The target is a bleomycin resistance protein from Rhodobacterales, a member of a family that protects bacteria by sequestering the antibiotic. The site considered here spans helices, strands and the loops between them, and the binder is a 64-residue miniprotein with two helices joined by a loop.

Target sequence: MSAPDLSVLPVLRSPDLDGTQAFYETQLGFVPERVTPDYLILRRSGIELHFCPPDVRDGRATESSCYIRGGGIDALYDEFTARGVAGLRPFVHRPWGMFEFYLSDPWGVLLKFGRSDREGGAPQSLRG

Starting binder sequence: SEEEKEKQLKIFDKYLKSYYKNWKRNKELGIIDYQNETSKLSEEEMKEYLKEIKEKYKEYLRSQ

Computed backbone of the complex, before any changes:
Amino acid sequence: MSAPDLSVLPVLRSPDLDGTQAFYETQLGFVPERVTPDYLILRRSGIELHFCPPDVRDGRATESSCYIRGGGIDALYDEFTARGVAGLRPFVHRPWGMFEFYLSDPWGVLLKFGRSDREGGAPQSLRG
Amino acid sequence: SEEEKEKQLKIFDKYLKSYYKNWKRNKELGIIDYQNETSKLSEEEMKEYLKEIKEKYKEYLRSQ
């Protein structure tokens, strides 16, 4: 162990942290931690997302996204499908060698989920 | 449990209220959310959409 461990965590924007907390908890199975009225942490299965209000000085709608990678995304897709999650898009096979699906939350966050097609066969939803 | 399912439905209703409020604000301001396909819906269509996702969530809870 020659170097300190570093990691990167997304900080995403929401104009309504109470609504965001409710969505991620009931629809996506995240466990919430409300640090302050303006800072929300959501955790699930090694995924950790941070949320804060948009930068109101710009006056623009804030769009946020992040990319979640790993072989575990197949199970997440199946669960989100079973839950009937609004904003879930179908798995697709990308020409650059990835299986991906997207999920749009109601407040402008796009969650992208991806894995290499070399990490396993097609997800169940893509098998004909 | 039935008690936990009722708690989850109350939380779910907070999500729906927030969704509708934000959607309506975006509509009034002419903001297009490219990540969310509801931007094209009329108010009547949006209310029906929210009813549909609530029914799906109720079905999920019954299966638990």
């Amino acid at each position: 162990m020659s170097a300190p461990d570093l990691s990167v965590l997304p900080v995403l924007r929401s104009p309504d942290l109470d609504g965001t907390q409710a969505f991620y908890e009931t629809q996506l199975g995240f466990v919430p931690e409300r640090v302050t009225p303006d800072y929300l942490i959501l955790r699930r299965s090694g995924i950790e997302l941070h949320f804060c209000p948009p930068d109101v000085r710009d006056g623009r709608a804030t769009e946020s996204s992040c990319y979640i990678r790993g072989g575990g995304i197949d199970a997440l897709y199946d669960e989100f499908t079973a839950r009937g999650v609004a904003g879930l898009r179908p798995f697709v096979h990308r020409p650059w060698g990835m299986f991906e699906f997207y999920l749009s939350d109601p407040w402008g966050v796009l969650l992208k989920f991806g894995r290499s097609d070399r990490e396993g066969g097609a997800p169940q939803s893509l098998r004909g | 449990s039935e008690e936990e399912k009722e708690k989850q439905l109350k939380i779910f209703d907070k999500y729906l209220k927030s969704y509708y409020k934000n959607w309506k604000r975006n509509k009034e301001l002419g903001i297009i959310d490219y990540q969310n396909e509801t931007s094209k819906l009329s108010e009547e269509e949006m209310k029906e959409y929210l009813k549909e996702i609530k029914e799906k969530y109720k079905e999920y809870l019954r299966s638990q």

At the outset, the binder's first helix lies against a helical patch of the target (Ala22, Phe23, Thr26 and Gln27) and the neighbouring Asp16, Pro106 and Trp107. The binder's loop reaches target Ala61, Arg89, Ser104 and Leu110, while its second helix meets target Thr26, Gln27, Arg83 and Ala86.

All structures and changes in binding described here are computed, not measured. Each mutant is compared with the parent, meaning the best design up to that point.

## Mutant 1: Lys7Arg and Asn22Phe

Grafting Lys7Arg and Asn22Phe onto the starting binder improves its predicted grip on the target. Both lie in the first helix. Binder Lys7 has no lasting partner, whereas arginine forms a salt bridge with target Glu25. Binder Asn22 hydrogen-bonds to the backbone of target Pro106 and rests against Trp107; phenylalanine gives up that bond and spreads across target Pro15, Ala61 and Trp107. Binder Tyr15 and Ser18 meanwhile lose their packing against that tryptophan.

The gain could come from the charge pair, the wider nonpolar contact or both. Both substitutions pass into the new parent.

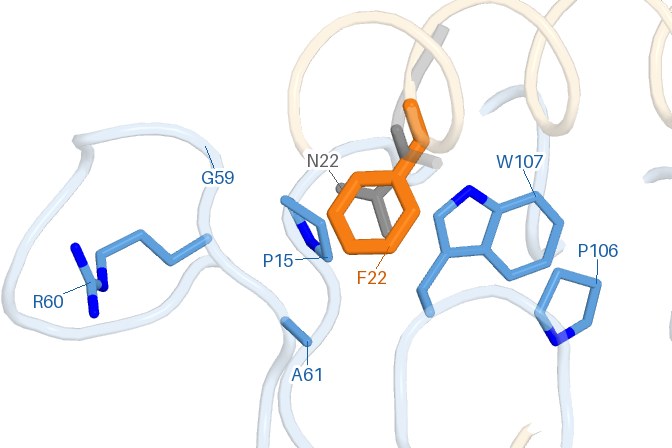
Asn22Phe, with the old side chain in gray, the new one in orange, and target residues including Pro15, Ala61, Pro106 and Trp107 in blue. In every panel, a dashed line is a polar contact in that particular model; only those that persist from model to model count as bonds in the text.

## Mutant 2: Ser18Asn

With Ser18Asn present, the binder's hold is predicted to loosen sharply. In the parent, this first-helix serine hydrogen-bonds to target Asp16 and Trp107, but the mutant cannot be placed reliably on the target. Asparagine can also form hydrogen bonds, so the likely difficulty is geometric: its longer amide may not fit where a small hydroxyl reaches both partners. Ser18 stays.

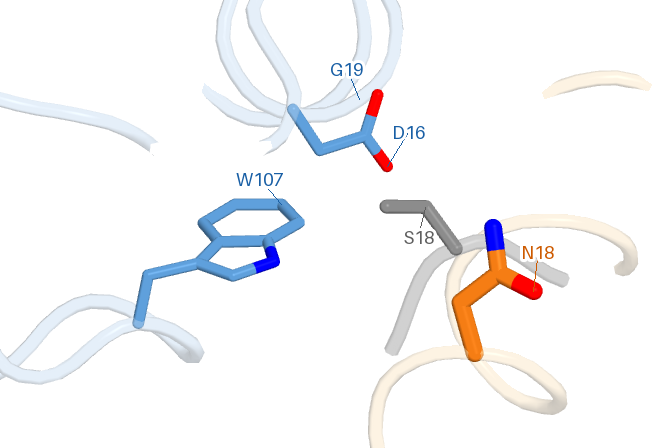
Ser18Asn beside target Asp16, Gly19 and Trp107.

## Mutant 3: Ile32Val and Tyr57Phe

Compared with the parent, a binder carrying Ile32Val and Tyr57Phe gives roughly equivalent predicted binding. Neither isoleucine nor valine at loop position 32 engages the target consistently. In the second helix, binder Tyr57 lies against target Thr26 and Gln27, and phenylalanine retains only the Thr26 contact. The hydroxyl appears dispensable in this setting, but neither substitution is kept.

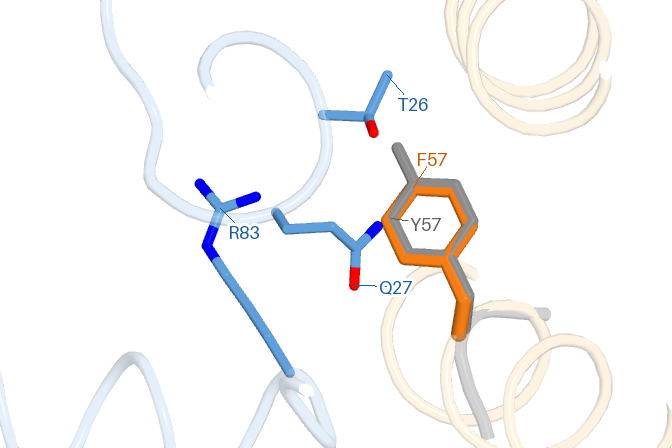
Tyr57Phe with target Thr26, Gln27 and Arg83.

## Mutant 4: Tyr15Gln

Introducing Tyr15Gln into the parent greatly loosens its modelled grip. Binder Tyr15 projects from the first helix to touch target Ala22, Phe23, Gln27 and Pro106, and with glutamine there no dependable bound arrangement emerges. A flexible, polar amide is probably a poor match for this largely nonpolar surface, since burying it costs hydrogen bonds to water. The parent is unchanged.

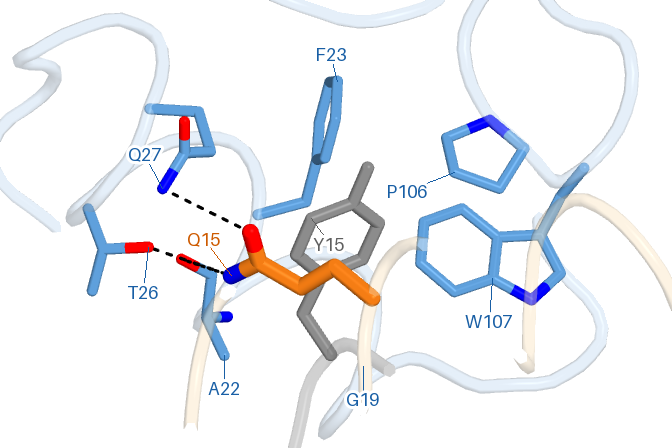
Tyr15Gln among target Ala22, Phe23, Gln27 and Pro106.

## Mutant 5: Tyr19Leu

When Tyr19Leu is present, the binder's hold is expected to slacken severely. Leucine at this first-helix position still touches target Pro106, as tyrosine does, but the surroundings shift. Binder Tyr15 trades target Gln27 for Trp107, and binder Lys21 gains a salt bridge with target Asp16. Binder Ser18 loses its hydrogen bond to target Trp107, and binder Phe22 leaves target Ala61.

A branched aliphatic group may seat the helix differently from a flat ring, even when both touch the same residue. The substitution is discarded.

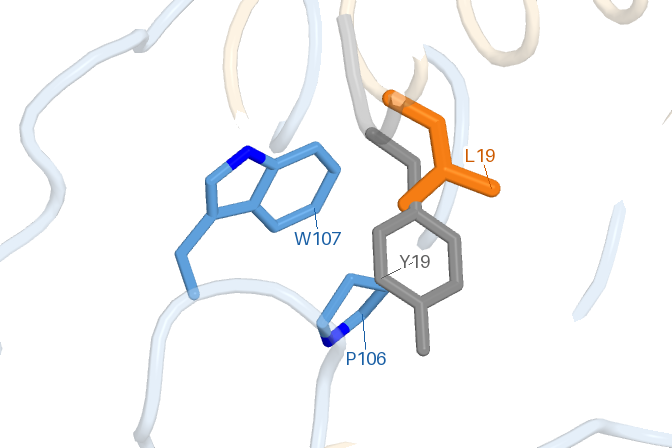
Tyr19Leu next to target Pro106 and Trp107.

## Mutant 6: Tyr19Phe

Relative to the parent, Tyr19Phe produces tighter predicted binding. The ring stays against target Pro106, and binder Ser18 recovers its packing with target Trp107. Aromatic faces pair well with proline rings. Taken with the leucine result, this suggests that position 19 benefits from the ring and does better without the hydroxyl, which may be awkward to accommodate. Phe19 joins the parent.

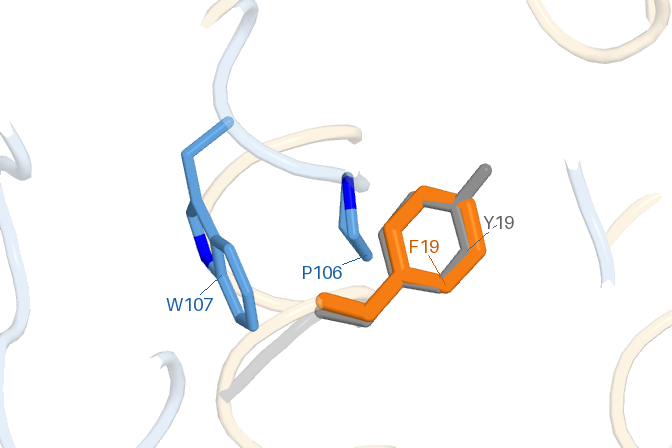
Tyr19Phe next to target Pro106 and Trp107.

## Mutant 7: Ile11Ala

Placing Ile11Ala in the parent weakens its computed grip by a wide margin. Binder Ile11, in the first helix, covers target Ala22 and Thr26, which alanine only grazes. Binder Tyr57 also shifts from target Thr26 to Gln27. A methyl group is presumably too short to fill the space between the helices, so Ile11 is retained.

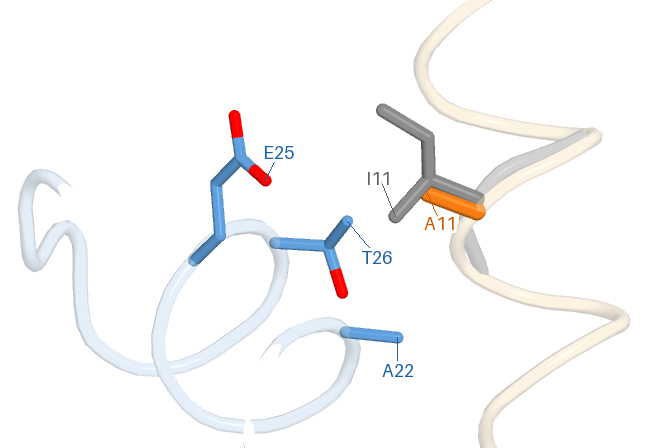
Ile11Ala opposite target Ala22, Glu25 and Thr26.

## Mutant 8: Tyr34Pro

With Tyr34Pro in place, the binder's hold is predicted to stay about the same. Neither tyrosine nor proline at this loop position makes a persistent contact with the target. Proline restricts the backbone and removes an amide hydrogen, yet the loop seems to tolerate it. With no clear gain, the parent keeps Tyr34.

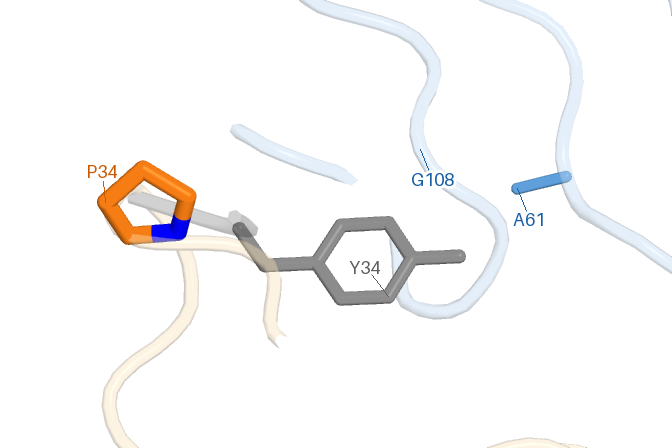
Tyr34Pro with target Ala61 and Gly108.

## Mutant 9: Ile11Phe and Phe22Met

Set against the parent, Ile11Phe with Phe22Met produces much looser predicted binding. In the parent, binder Ile11 meets target Ala22 and Thr26, while binder Phe22 lies across target Pro15, Ala61, Pro106 and Trp107. The mutant's position on the target is uncertain. A ring may crowd position 11, or methionine may lack the broad face useful at position 22, but the effects cannot be separated. Neither is adopted.

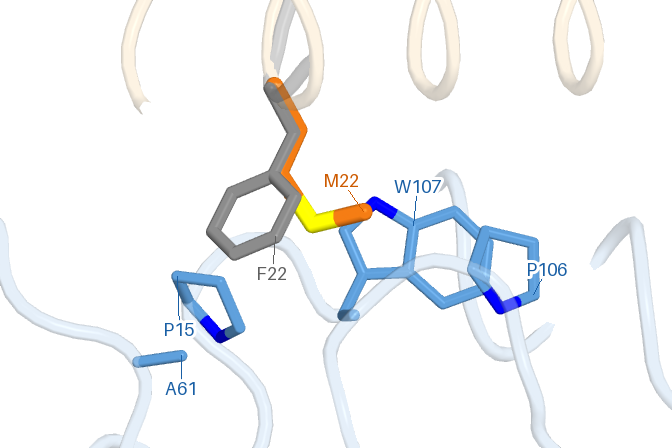
Phe22Met, with the mutant laid onto the parent's pose, near target Pro15, Ala61, Pro106 and Trp107.

## Mutant 10: Tyr15Phe and Phe19Tyr

Grafting Tyr15Phe and Phe19Tyr onto the parent greatly loosens its predicted grip. At binder position 15, phenylalanine keeps target Ala22, Phe23 and Pro106 but exchanges Gln27 for Trp107. Binder Tyr19 remains against target Pro106, while binder Ser18 again loses its packing with target Trp107.

Phe19Tyr reverses an earlier improvement and plausibly contributes to the loss, which leaves the effect of Tyr15Phe alone unknown. The parent stands.

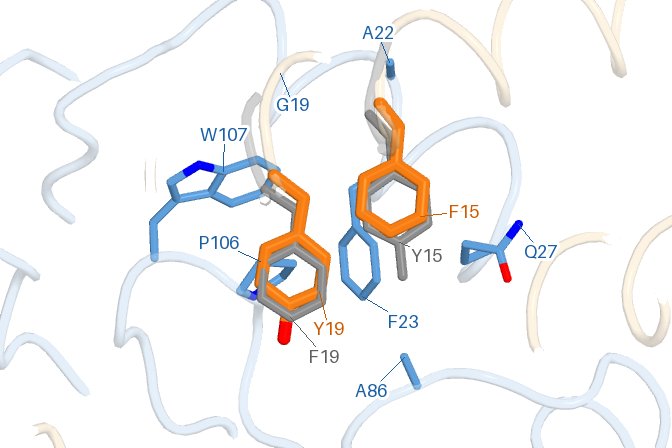
Tyr15Phe and Phe19Tyr with target Ala22, Phe23, Gln27, Pro106 and Trp107.

## Mutant 11: Tyr15Leu and Tyr49Glu

Once Tyr15Leu and Tyr49Glu are present, the binder's hold is expected to weaken drastically. The parent's Tyr15 spans target Ala22, Phe23, Gln27 and Pro106, whereas its Tyr49, in the second helix, only brushes target Ala86 and Gly87. The mutant yields no trustworthy complex. Leucine may fit poorly, or the new charge may disturb the binder's fold or its approach to the target. Both substitutions are dropped.

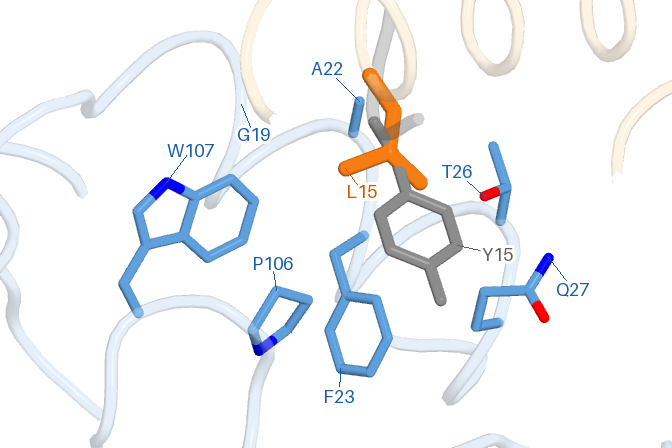
Tyr15Leu among target Ala22, Phe23, Gln27 and Pro106.

## Mutant 12: Tyr15Ile and Tyr57Phe

Compared with the parent, Tyr15Ile with Tyr57Phe produces far tighter predicted binding. Binder Ile15 keeps target Ala22 and Phe23 while releasing Gln27 and Pro106, and the binder's ring at position 57 moves from target Thr26 to Gln27. Farther along the first helix, binder Arg25 now rests against target Gly59, and binder Asn26 hydrogen-bonds to that glycine's backbone and touches target Arg60. In exchange, binder Ile11 leaves target Ala22, and binder Gln35 loses its backbone hydrogen bond to target Arg89.

The smaller side chains may let the first helix settle so that its far end reaches the target loop. Tyr57Phe made little difference alongside Ile32Val, but Tyr15Ile is untested alone, so the credit belongs to the pair. Both are carried forward.

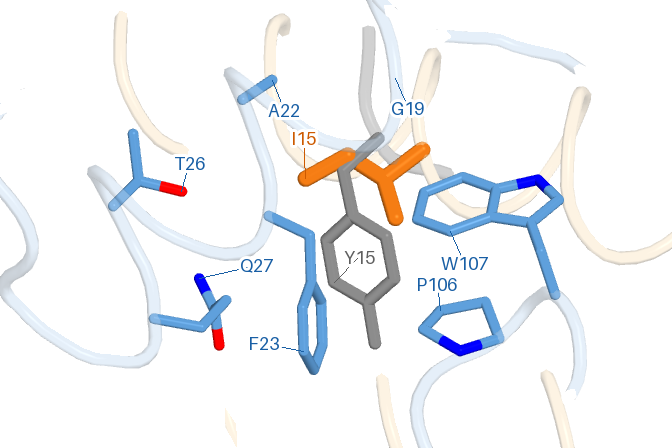
Tyr15Ile among target Ala22, Phe23, Gln27 and Pro106.

## Mutant 13: Phe19Gln and Glu37Asp

Adding Phe19Gln and Glu37Asp to the parent sharply loosens its modelled grip. Binder Gln19 still touches target Pro106. In the binder's loop, the shorter Asp37 preserves the salt bridge with target Arg89 but loses glutamate's packing against it. The newly gained contacts of binder Arg25 and Asn26 with target Gly59 and Arg60 disappear.

The result is consistent with a preference for a ring at position 19, although the shortened acid may share the blame. Neither substitution is kept.

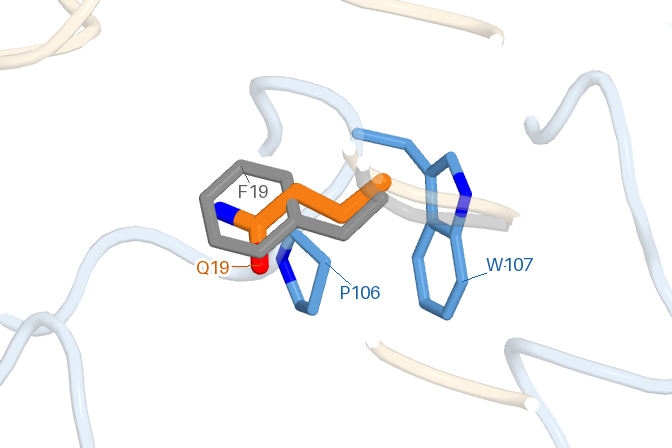
Phe19Gln beside target Pro106 and Trp107.

## Mutant 14: Ile15Trp and Asn26Tyr

With Ile15Trp and Asn26Tyr present, the binder's hold is predicted to loosen greatly. The parent's Ile15 sits against target Ala22 and Phe23. Its Asn26 hydrogen-bonds to the backbone of target Gly59 and Ala61 and lies against Arg60 and Ala61. No convincing placement is found for the mutant. Either large ring could cause crowding, and tyrosine also removes an amide well suited to pairing with backbone. The parent is retained.

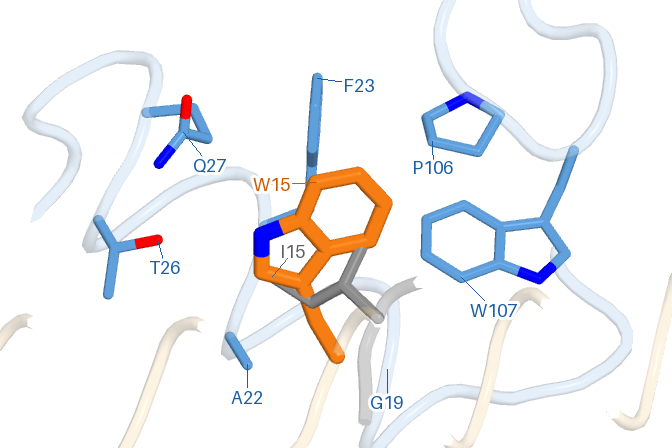
Ile15Trp with target Ala22, Phe23, Gln27 and Trp107.

## Mutant 15: Gln35Val and Asn36Gly

Relative to the parent, Gln35Val with Asn36Gly produces much weaker computed binding. In the binder's loop, Gln35 lies against target Glu63 and Leu110, hydrogen-bonds to the backbone of target Ser64 and Gly108, and bonds through its own backbone to target Ser104. Binder Asn36 touches target Ser104 and hydrogen-bonds to the backbone of Asp105.

The mutant has no well-defined bound structure. Neither replacement offers side-chain hydrogen bonds, and glycine adds flexibility, so the loop probably loses its anchorage. Both substitutions are rejected.

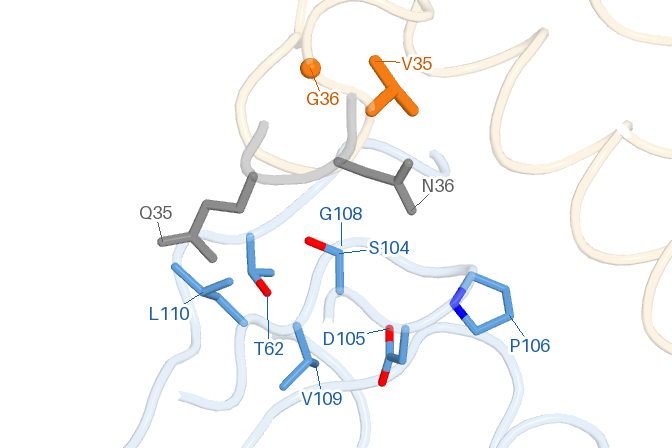
Gln35Val and Asn36Gly, laid onto the parent's pose, with target Ser104, Asp105, Gly108 and Leu110.

## Mutant 16: Ile15Trp and Tyr60Asn

Grafting Ile15Trp and Tyr60Asn onto the parent severely weakens its predicted grip. The parent's Ile15 meets target Ala22 and Phe23, and its Tyr60, late in the second helix, leans on target Ala82 and Arg83. Again the mutant cannot be positioned with any assurance. Another loss involving tryptophan at position 15 points to crowding, though removing the ring at position 60 may also matter. The parent is unchanged.

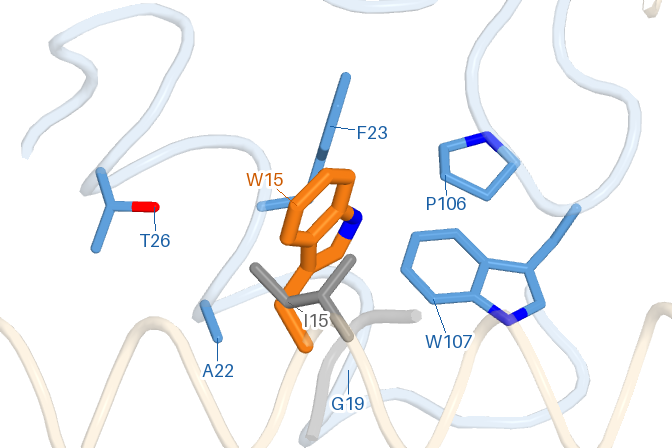
Ile15Trp near target Ala22, Phe23, Thr26 and Pro106.

## Mutant 17: Ser18Trp and Gln35Trp

When Ser18Trp and Gln35Trp are present, the binder's hold is expected to become far looser. The parent's Ser18 hydrogen-bonds to target Asp16 and Trp107, and its Gln35 side chain to the backbone of target Ser64 and Gly108. No reliable complex emerges for the mutant. Bulky indoles probably cannot reproduce these close polar fits, though the share of each is unknown. Neither is adopted.

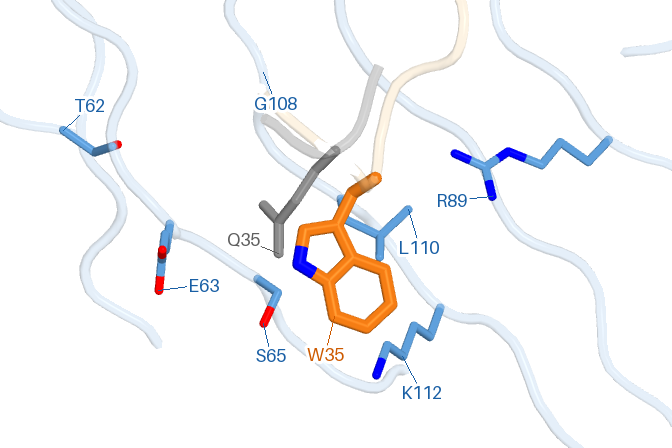
Gln35Trp, laid onto the parent's pose, with target Glu63, Arg89, Gly108 and Leu110.

## The resulting design

The best design overall is mutant 12, which differs from the start by Lys7Arg, Tyr15Ile, Tyr19Phe, Asn22Phe and Tyr57Phe. It is predicted to bind far better than the starting design, and its interface is modelled with confidence.

Final binder sequence: SEEEKERQLKIFDKILKSFYKFWKRNKELGIIDYQNETSKLSEEEMKEYLKEIKEKFKEYLRSQ

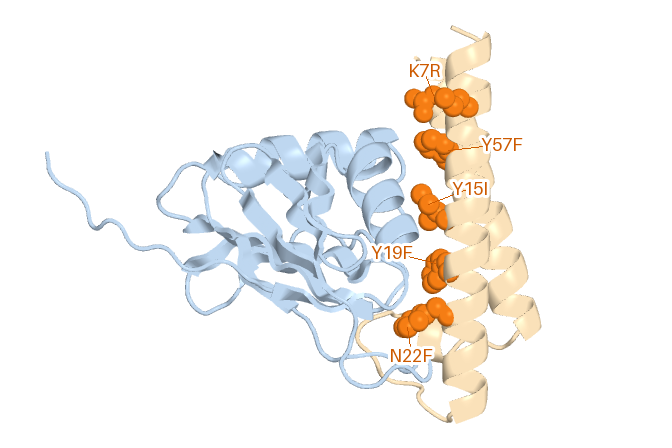
The whole final complex, with the target in pale blue, the binder in pale orange and the side chains that differ from the start as orange spheres.

## What the target wants from a binder

The predictions favor a first helix with closely fitted nonpolar side chains. The best design places isoleucine at binder position 11 against target Thr26, and another at 15 against target Ala22 and Phe23. Phenylalanine at 19 meets target Pro106, and phenylalanine at 22 covers target Pro15, Ala61 and Trp107. Single substitutions support the choices at 11 and 19, whereas those at 15 and 22 rest on paired changes. From the second helix, binder Ile53, Phe57 and Tyr60 add packing against target Ala86, Gln27 and the Ala82–Arg83 pair, respectively.

The favored polar contacts appear to depend on reach. Binder Ser18 supplies a small hydroxyl to target Asp16 and Trp107, the amides of binder Asn26, Gln35 and Asn36 pair with target backbone, and binder Glu37 forms a salt bridge with target Arg89.

The predictions argue against alanine at binder position 11, glutamine at 15, enlarging the serine at 18 and giving up the ring at 19. With less certainty, because the substitutions come in pairs, they also disfavor phenylalanine at 11, tryptophan at 15 and removal of the amides at 26, 35 and 36.